Researcher: The target is a RelE/StbE family mRNA interferase toxin from Roseateles aquatilis. Its site is a mostly helical surface mixing acidic and hydrophobic side chains.

The target sequence: MPAPRSVEWEESAEDLLAEILWRIRCDNEIAAERLNDDILSKLSIAACFPALYRESRRIEGAREIVVRPNFFVVYQVMPATIRVIDVVHARRDWPNPPAPSH

The starting nanobody, numbered sequentially rather than by an antibody scheme: QVQLQESGGGLVQAGGSLRLSCAASGRTSSIFAVGWFRQAPGTEREFVAAITWRKGSTYYADSVKGRFTISIDKAKNTVYLQMNSLKPEDTAVYYCAANESVSGLFNYQYWGQGTQVTVSS

The two are predicted to dock like this:
């Protein structure tokens, strides 16, 4: 039985996500933790079902996971892994995360 | 497996300085980030600072920004926390912690035993 794929990160994508998550954490620790958990959960699913998420319109041969309406993760399917190659945030004010709703 | 050992804690007067060290051993090539956390009696553990192993990007809690500096010596597999302008509020047990990927950024897998920092007035 073949082993399930593992998740690997291009260094630039990993560094970018860390920067985004730390920025959000400074203003809203719960939101940062929830975003991180959602990313991990969806990547785990993608590792098991690499074709589940939509094909990228921007990068041929890549797929995209929509984690939030304007936040998505781009990955490529490799023989033994899925490789996260980019993290995309569509809002220009992302470094100033939305105020928490109460 | 990654092992972490803190050192450098002690008693210091307010306004003074102290440098903590976190020596990493084992599979140190797998480390993504090292963080410092602290906990005073009767409080929850608090994030202090973090540094990414590869890029050296640094992050600080607002309460220590401008006073504390985190740095790394990869040749010695050691992370330092330079603590300046210390206040009595900085009194706590300081722990270093490490994770192996951005996916574990908020759930550090490896922890040291802690080192006591006491700031007297």
């Amino acid at each position: 039985m073949p082993a399930p794929r593992s998740v690997e990160w291009e260094e630039s994508a990993e560094d970018l996500l860390a920067e985004i998550l730390w920025r959000i954490r400074c203003d809203n620790e719960i939101a940062a933790e929830r975003l991180n958990d959602d990313i991990l959960s969806k990547l785990s699913i993608a590792a098991c079902f690499p074709a589940l998420y939509r094909e990228s319109r921007r990068i041929e041969g890549a797929r995209e996971i929509v984690v939030r309406p304007n936040f998505f993760v781009v990955y490529q399917v490799m023989p033994a892994t899925i490789r996260v190659i980019d993290v995309v945030h569509a809002r220009r004010d992302w470094p100033n995360p939305p105020a928490p709703s109460h | 497996q990654v092992q972490l050992q803190e050192s450098g804690g002690g008693l210091v007067q307010a306004g003074g300085s102290l440098r903590l060290s976190c020596a990493a051993s084992g599979r140190t090539s797998s480390i993504f980030a090292v963080g410092w956390f602290r906990q005073a009696p009767g409080t929850e553990r608090e994030f202090v600072a973090a540094i990414t192993w590869r890029k050296g990007s640094t992050y600080y809690a607002d309460s220590v920004k401008g006073r504390f500096t985190i740095s790394i010596d990869k040749a010695k597999n050691t992370v330092y926390l330079q603590m300046n302008s210390l206040k009595p509020e900085d009194t706590a047990v300081y722990y270093c912690a490490a994770n192996e990927s951005v996916s574990g950024l908020f759930n550090y897998q490896y922890w040291g035993q802690g080192t006591q920092v006491t700031v007297s007035s």

Modeller: Every structure and binding outcome here comes from computation, not experiment.

Researcher: With that nanobody as the template, what would you expect from F32N/S101H?

Modeller: Expect weaker binding, likely. Binder Phe32 lies against target Glu14 and Ala18, while binder Ser101 grazes that glutamate. The mutant cannot be placed reliably. Losing aromatic packing may matter, but neither mutation can be blamed alone.

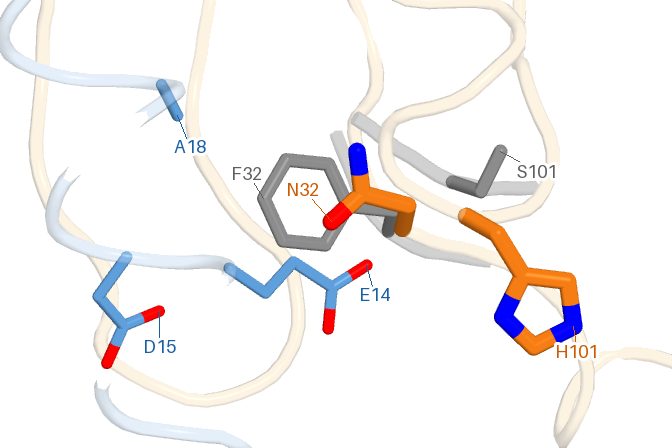
F32N/S101H, with old side chains gray, new ones orange, and target Glu14, Asp15 and Ala18 blue. In every panel, a dashed line is a polar contact in that particular model; the description keeps to bonds found in a majority of the models.

Researcher: Is T52I tolerated?

Modeller: Yes, with predicted affinity about unchanged. In CDR2, Thr52 has no steady target contact. Isoleucine only brushes target Ala18, and binder Ser103 loses its backbone hydrogen bond to target Asn36. The template stays.

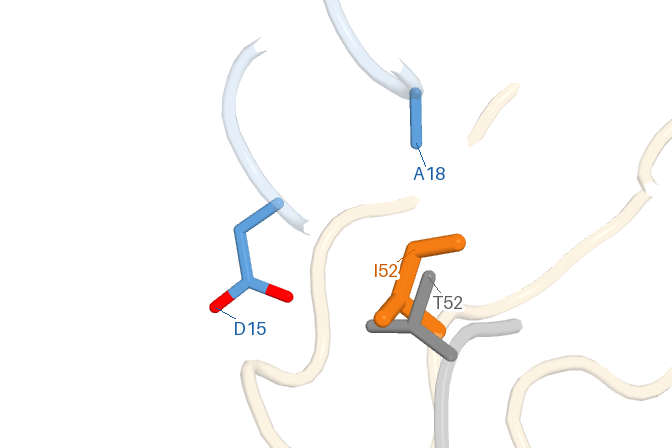
T52I beside target Asp15 and Ala18.

Researcher: Is predicted binding preserved in F106Y?

Modeller: No, it is predicted to fall. Phe106 in CDR3 nestles among target Leu21, Arg25, Ala32, Glu33 and Asn36. The mutant has no dependable pose, suggesting that the added hydroxyl is hard to accommodate there.

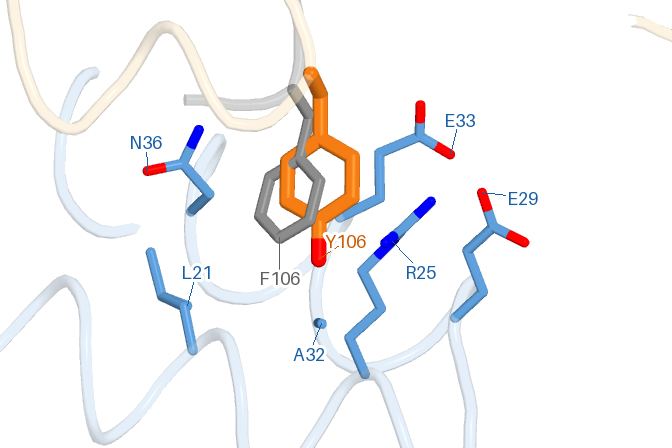
F106Y among target Leu21, Arg25, Ala32, Glu33 and Asn36.

Researcher: What would you expect from R54H?

Modeller: Expect weaker binding. Arg54 in CDR2 forms salt bridges with target Glu11, Glu14 and Asp15 and hydrogen-bonds to the Glu11 backbone. The mutant's placement is uncertain, but a shorter, mostly neutral histidine probably cannot serve that acidic cluster.

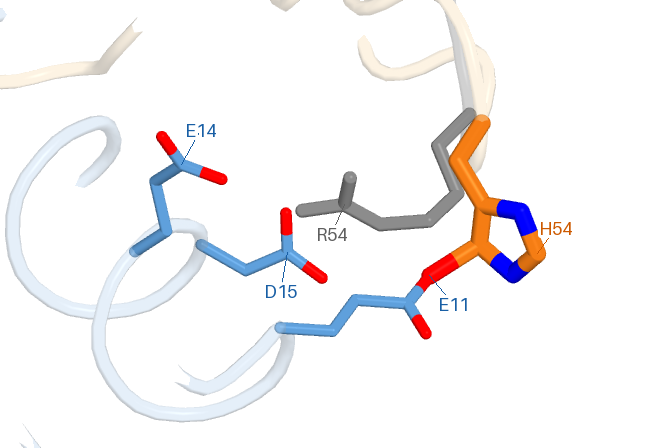
R54H beside target Glu11, Glu14 and Asp15.

Researcher: Is Y59F/S103A tolerated?

Modeller: Yes, and predicted affinity even improves, making this the template. Each mutation removes a hydroxyl. Binder Phe59 keeps target Trp22 and adds Glu19, to which binder Ser57 now hydrogen-bonds. Binder Ala103 keeps target Leu40 but loses the backbone bond to Asn36. Less polar side chains may suit these hydrophobic partners, though the two contributions cannot be separated.

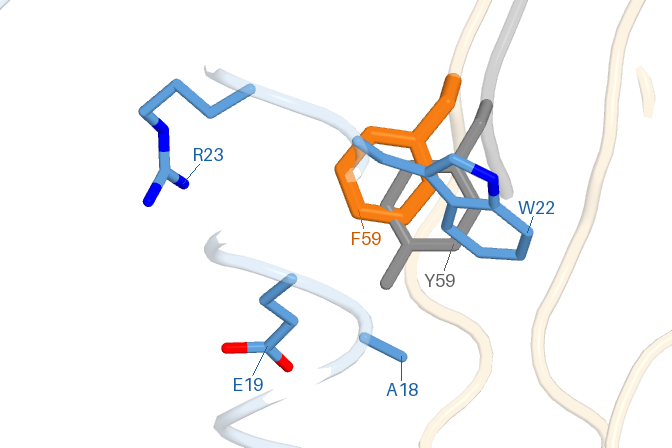
Y59F near target Ala18, Glu19, Trp22 and Arg23.

Researcher: Does T52I preserve predicted binding on this template?

Modeller: Yes, the prediction is essentially the same. Binder Thr52 now rests on target Trp22, whereas isoleucine merely skims Asp15, Ala18, Glu19 and Trp22. Threonine stays.

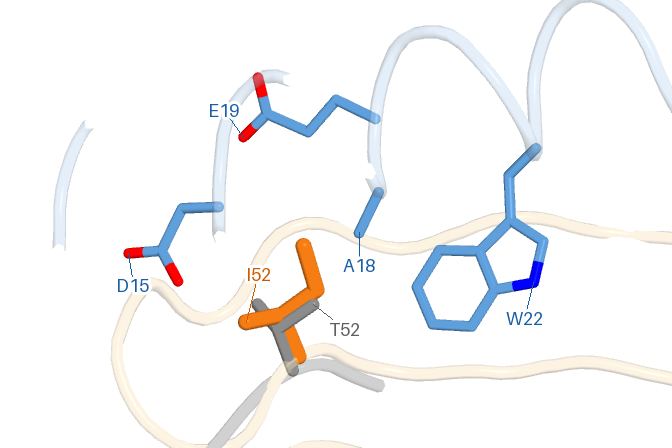
T52I near target Asp15, Ala18, Glu19 and Trp22.

Researcher: What should A103R do?

Modeller: Expect weaker binding. Arginine still meets target Leu40, but binder Phe106 loses target Asn36. A long, charged side chain may fit poorly beside leucine and disturb CDR3.

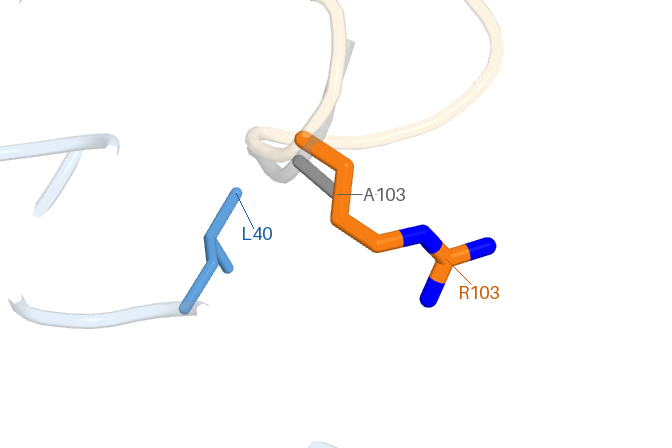
A103R beside target Leu40.

Researcher: Is V102M tolerated?

Modeller: No, predicted affinity drops sharply. Val102 in CDR3 fits against target Trp9, Glu14, Leu17 and Ala18, with a backbone hydrogen bond to Glu14. Methionine loses Trp9 and that bond, and binder Ala103 leaves target Leu40. The spot seems to prefer a compact, branched shape.

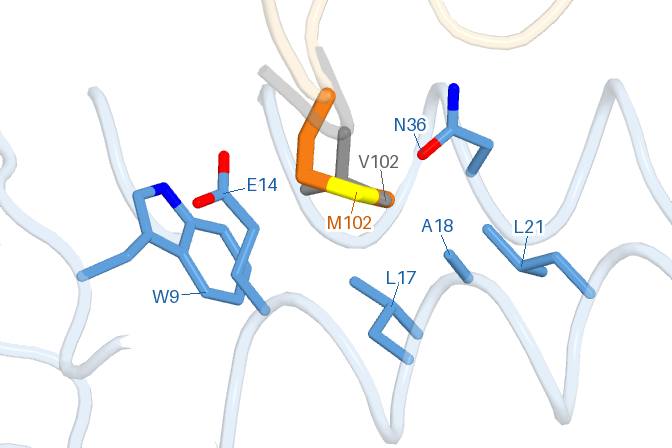
V102M among target Trp9, Glu14, Leu17 and Ala18.

Researcher: Is predicted binding preserved in A33P/F106I?

Modeller: No, modelled binding is reduced. In CDR1, proline loses alanine's contact with target Trp22, while binder Ile106 retains target Arg25, Ala32, Glu33 and Asn36. Binder Tyr108 gains target Trp22, but binder Val102 loses target Ala18 and its Glu14 bond, and binder Leu105 loses target Leu21. Either mutation could be unsettling CDR3.

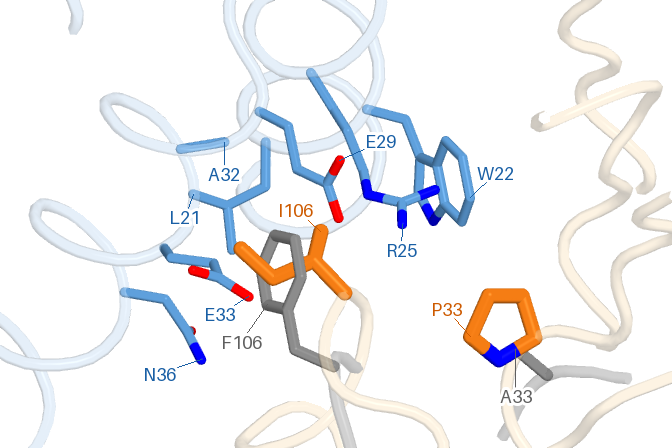
A33P/F106I with target Leu21, Trp22, Arg25, Ala32, Glu33 and Asn36.

Researcher: What would you expect from F59L/S101R?

Modeller: Expect much weaker binding. Binder Phe59 covers target Glu19 and Trp22, and binder Ser101 just reaches target Glu14. No trustworthy pose emerges for the mutant, so the cause could be the lost ring, arginine's bulk, or both.

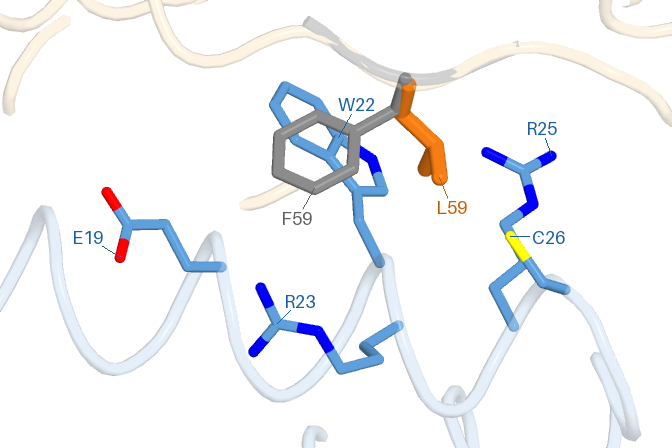
F59L laid onto the template's pose, near target Glu19, Trp22, Arg25 and Cys26.

Researcher: Is R54M tolerated?

Modeller: No, the predicted loss of affinity is large. Methionine only grazes target Glu11, giving up arginine's salt bridges and hydrogen bond, and binder Leu105 loses target Ala18. Together with histidine, this suggests that positive charge matters here.

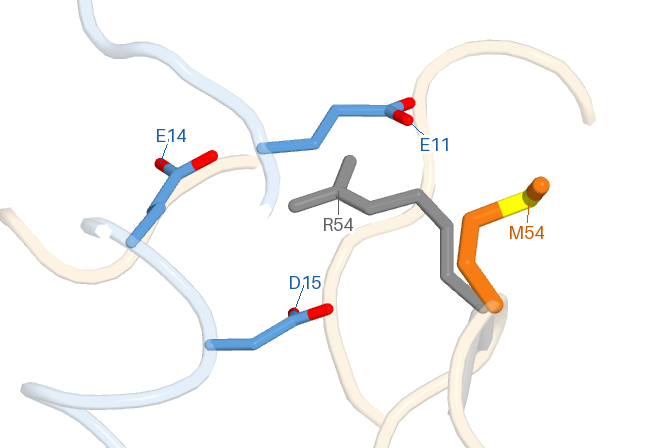
R54M beside target Glu11, Glu14 and Asp15.

Researcher: Does G104D preserve predicted binding?

Modeller: It is preserved and improved in the prediction, so this becomes the template. Neither residue at this CDR3 position steadily touches the target. Binder Phe59 trades target Glu19 for Cys26, but the contacts do not really explain the gain.

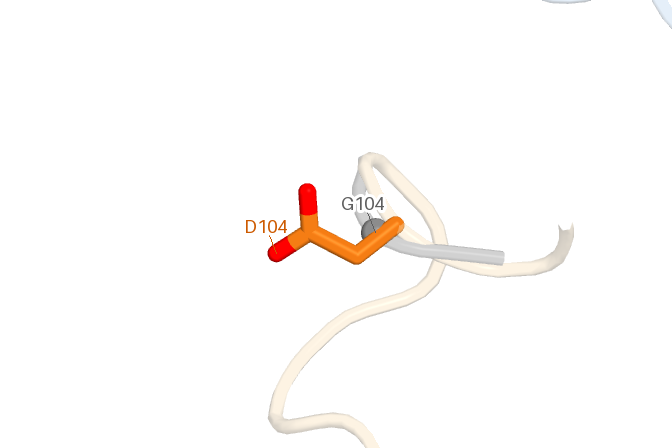
G104D, with no target residue close enough to draw.

Researcher: What should Y108K do?

Modeller: Expect much weaker binding. Tyr108 in CDR3 only brushes target Trp22, and lysine has no steady partner. Elsewhere, binder Phe106 loses target Leu21, while binder Phe37, Phe47 and Phe59 reshuffle their contacts around target Glu19, Arg25 and Cys26. Tyrosine may therefore support the binding surface indirectly.

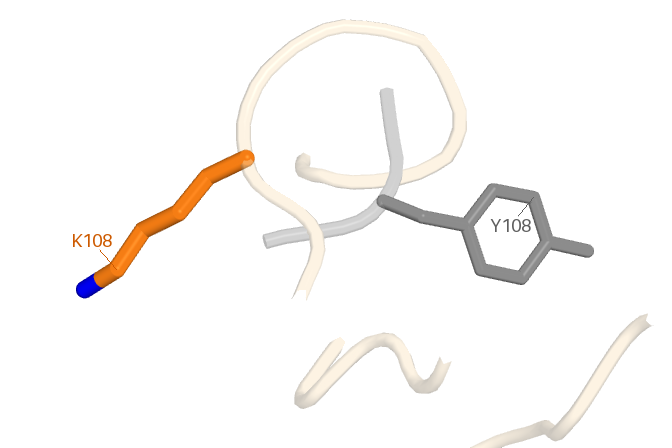
Y108K, with the old binder laid onto the new pose and no target residue close enough to draw.

Researcher: Is F106V tolerated?

Modeller: No, predicted affinity falls steeply. The binder's ring spans target Leu21, Arg25, Ala32, Glu33 and Asn36, and the mutant cannot be positioned with confidence. Valine is probably too small for that space.

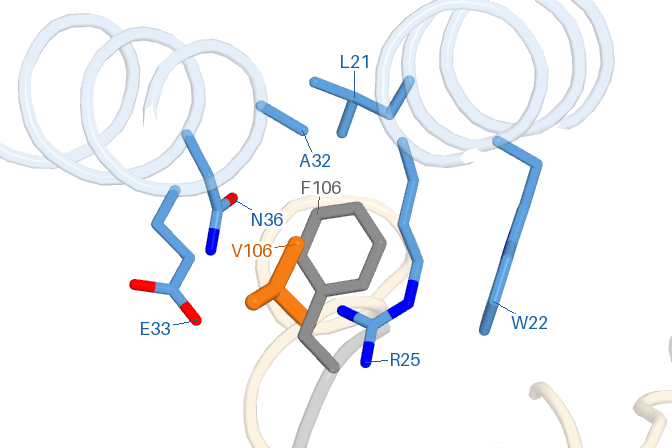
F106V among target Leu21, Arg25, Ala32, Glu33 and Asn36.

Researcher: Is predicted binding preserved in V102W?

Modeller: No, modelled binding is greatly reduced. Tryptophan reaches further, to target Leu21, Ile39, Leu40 and Leu43, but loses Ala18 and this template's backbone bonds to Glu14 and Asn36. Its bulk may displace the loop, costing more than the extra packing returns.

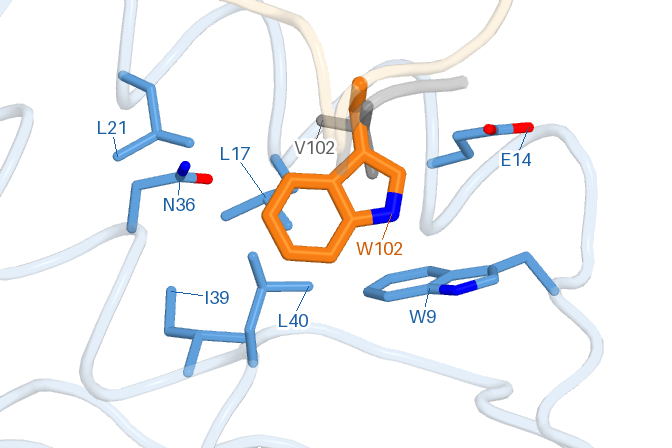
V102W among target Trp9, Glu14, Leu17, Leu21, Ile39 and Leu40.

Researcher: What would you expect from W53V?

Modeller: Expect stronger binding, probably, and this mutant becomes the template. The position adjoins binder Arg54 in CDR2, but neither side chain holds a target contact, so the reason is unclear.

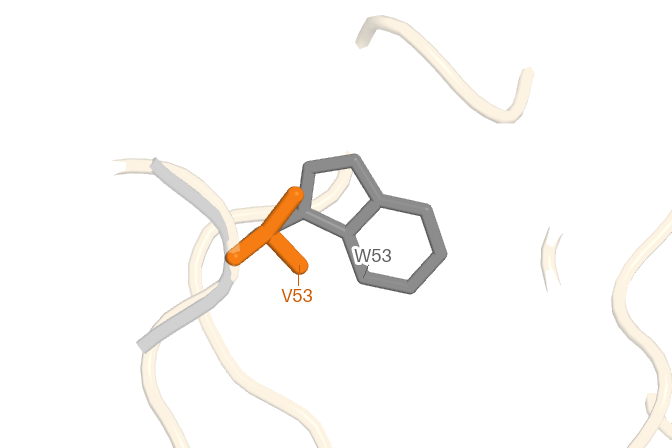
W53V, with no target residue close enough to draw.

Researcher: Is F32L/A33S tolerated?

Modeller: No, predicted affinity is lower. In CDR1, leucine keeps phenylalanine's contacts with target Glu14 and Ala18, and serine newly skims target Trp22. Despite some gains elsewhere, binder Arg54 loses its bond to the target Glu11 backbone, binder Thr52 loses target Trp22, and binder Phe47 swaps target Arg25 for Trp22. Either mutation might cause these shifts.

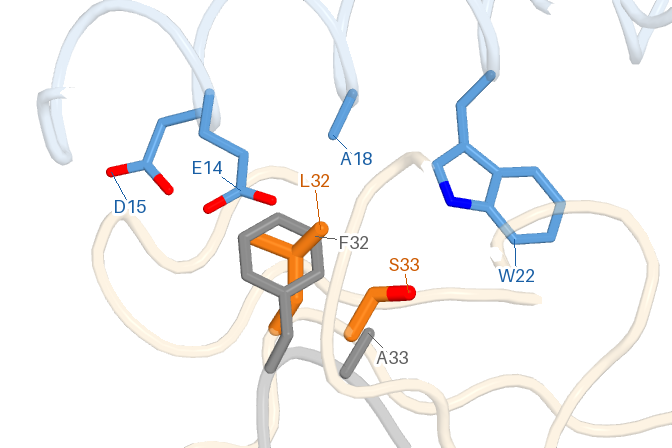
F32L/A33S near target Glu14, Asp15, Ala18 and Trp22.

Researcher: Which design is best overall?

Modeller: The one carrying W53V/Y59F/S103A/G104D. It is predicted to bind far better than the start, with moderate confidence in its interface.

Its sequence: QVQLQESGGGLVQAGGSLRLSCAASGRTSSIFAVGWFRQAPGTEREFVAAITVRKGSTFYADSVKGRFTISIDKAKNTVYLQMNSLKPEDTAVYYCAANESVADLFNYQYWGQGTQVTVSS

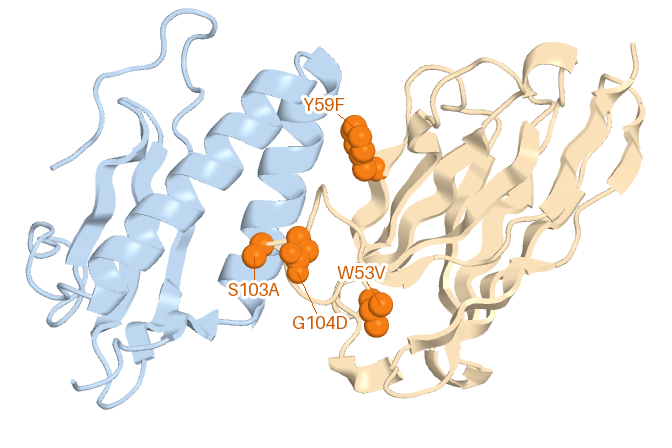
The final complex, with the target pale blue, the binder pale orange, and side chains changed by W53V/Y59F/S103A/G104D as orange spheres.

Researcher: What does this target want from a binder?

Modeller: The predictions favor positive charge at its acidic patch and closely fitted hydrophobic groups alongside. That means binder Arg54 facing target Glu11, Glu14 and Asp15, a compact binder Val102 against target Trp9 and Leu17, and binder Phe106's plain ring between target Leu21 and Asn36. Binder Phe59 and Leu105 cover target Trp22, and a small binder Ala103 meets target Leu40.

They also favor the binder's Val53, Asp104 and Tyr108, despite little direct contact, and its original Phe32, Ala33 and Ser101, though evidence for those three comes only from paired mutations. They argue against removing the charge at binder position 54, enlarging 102, putting arginine at 103 or lysine at 108, and shrinking or hydroxylating the side chain at 106.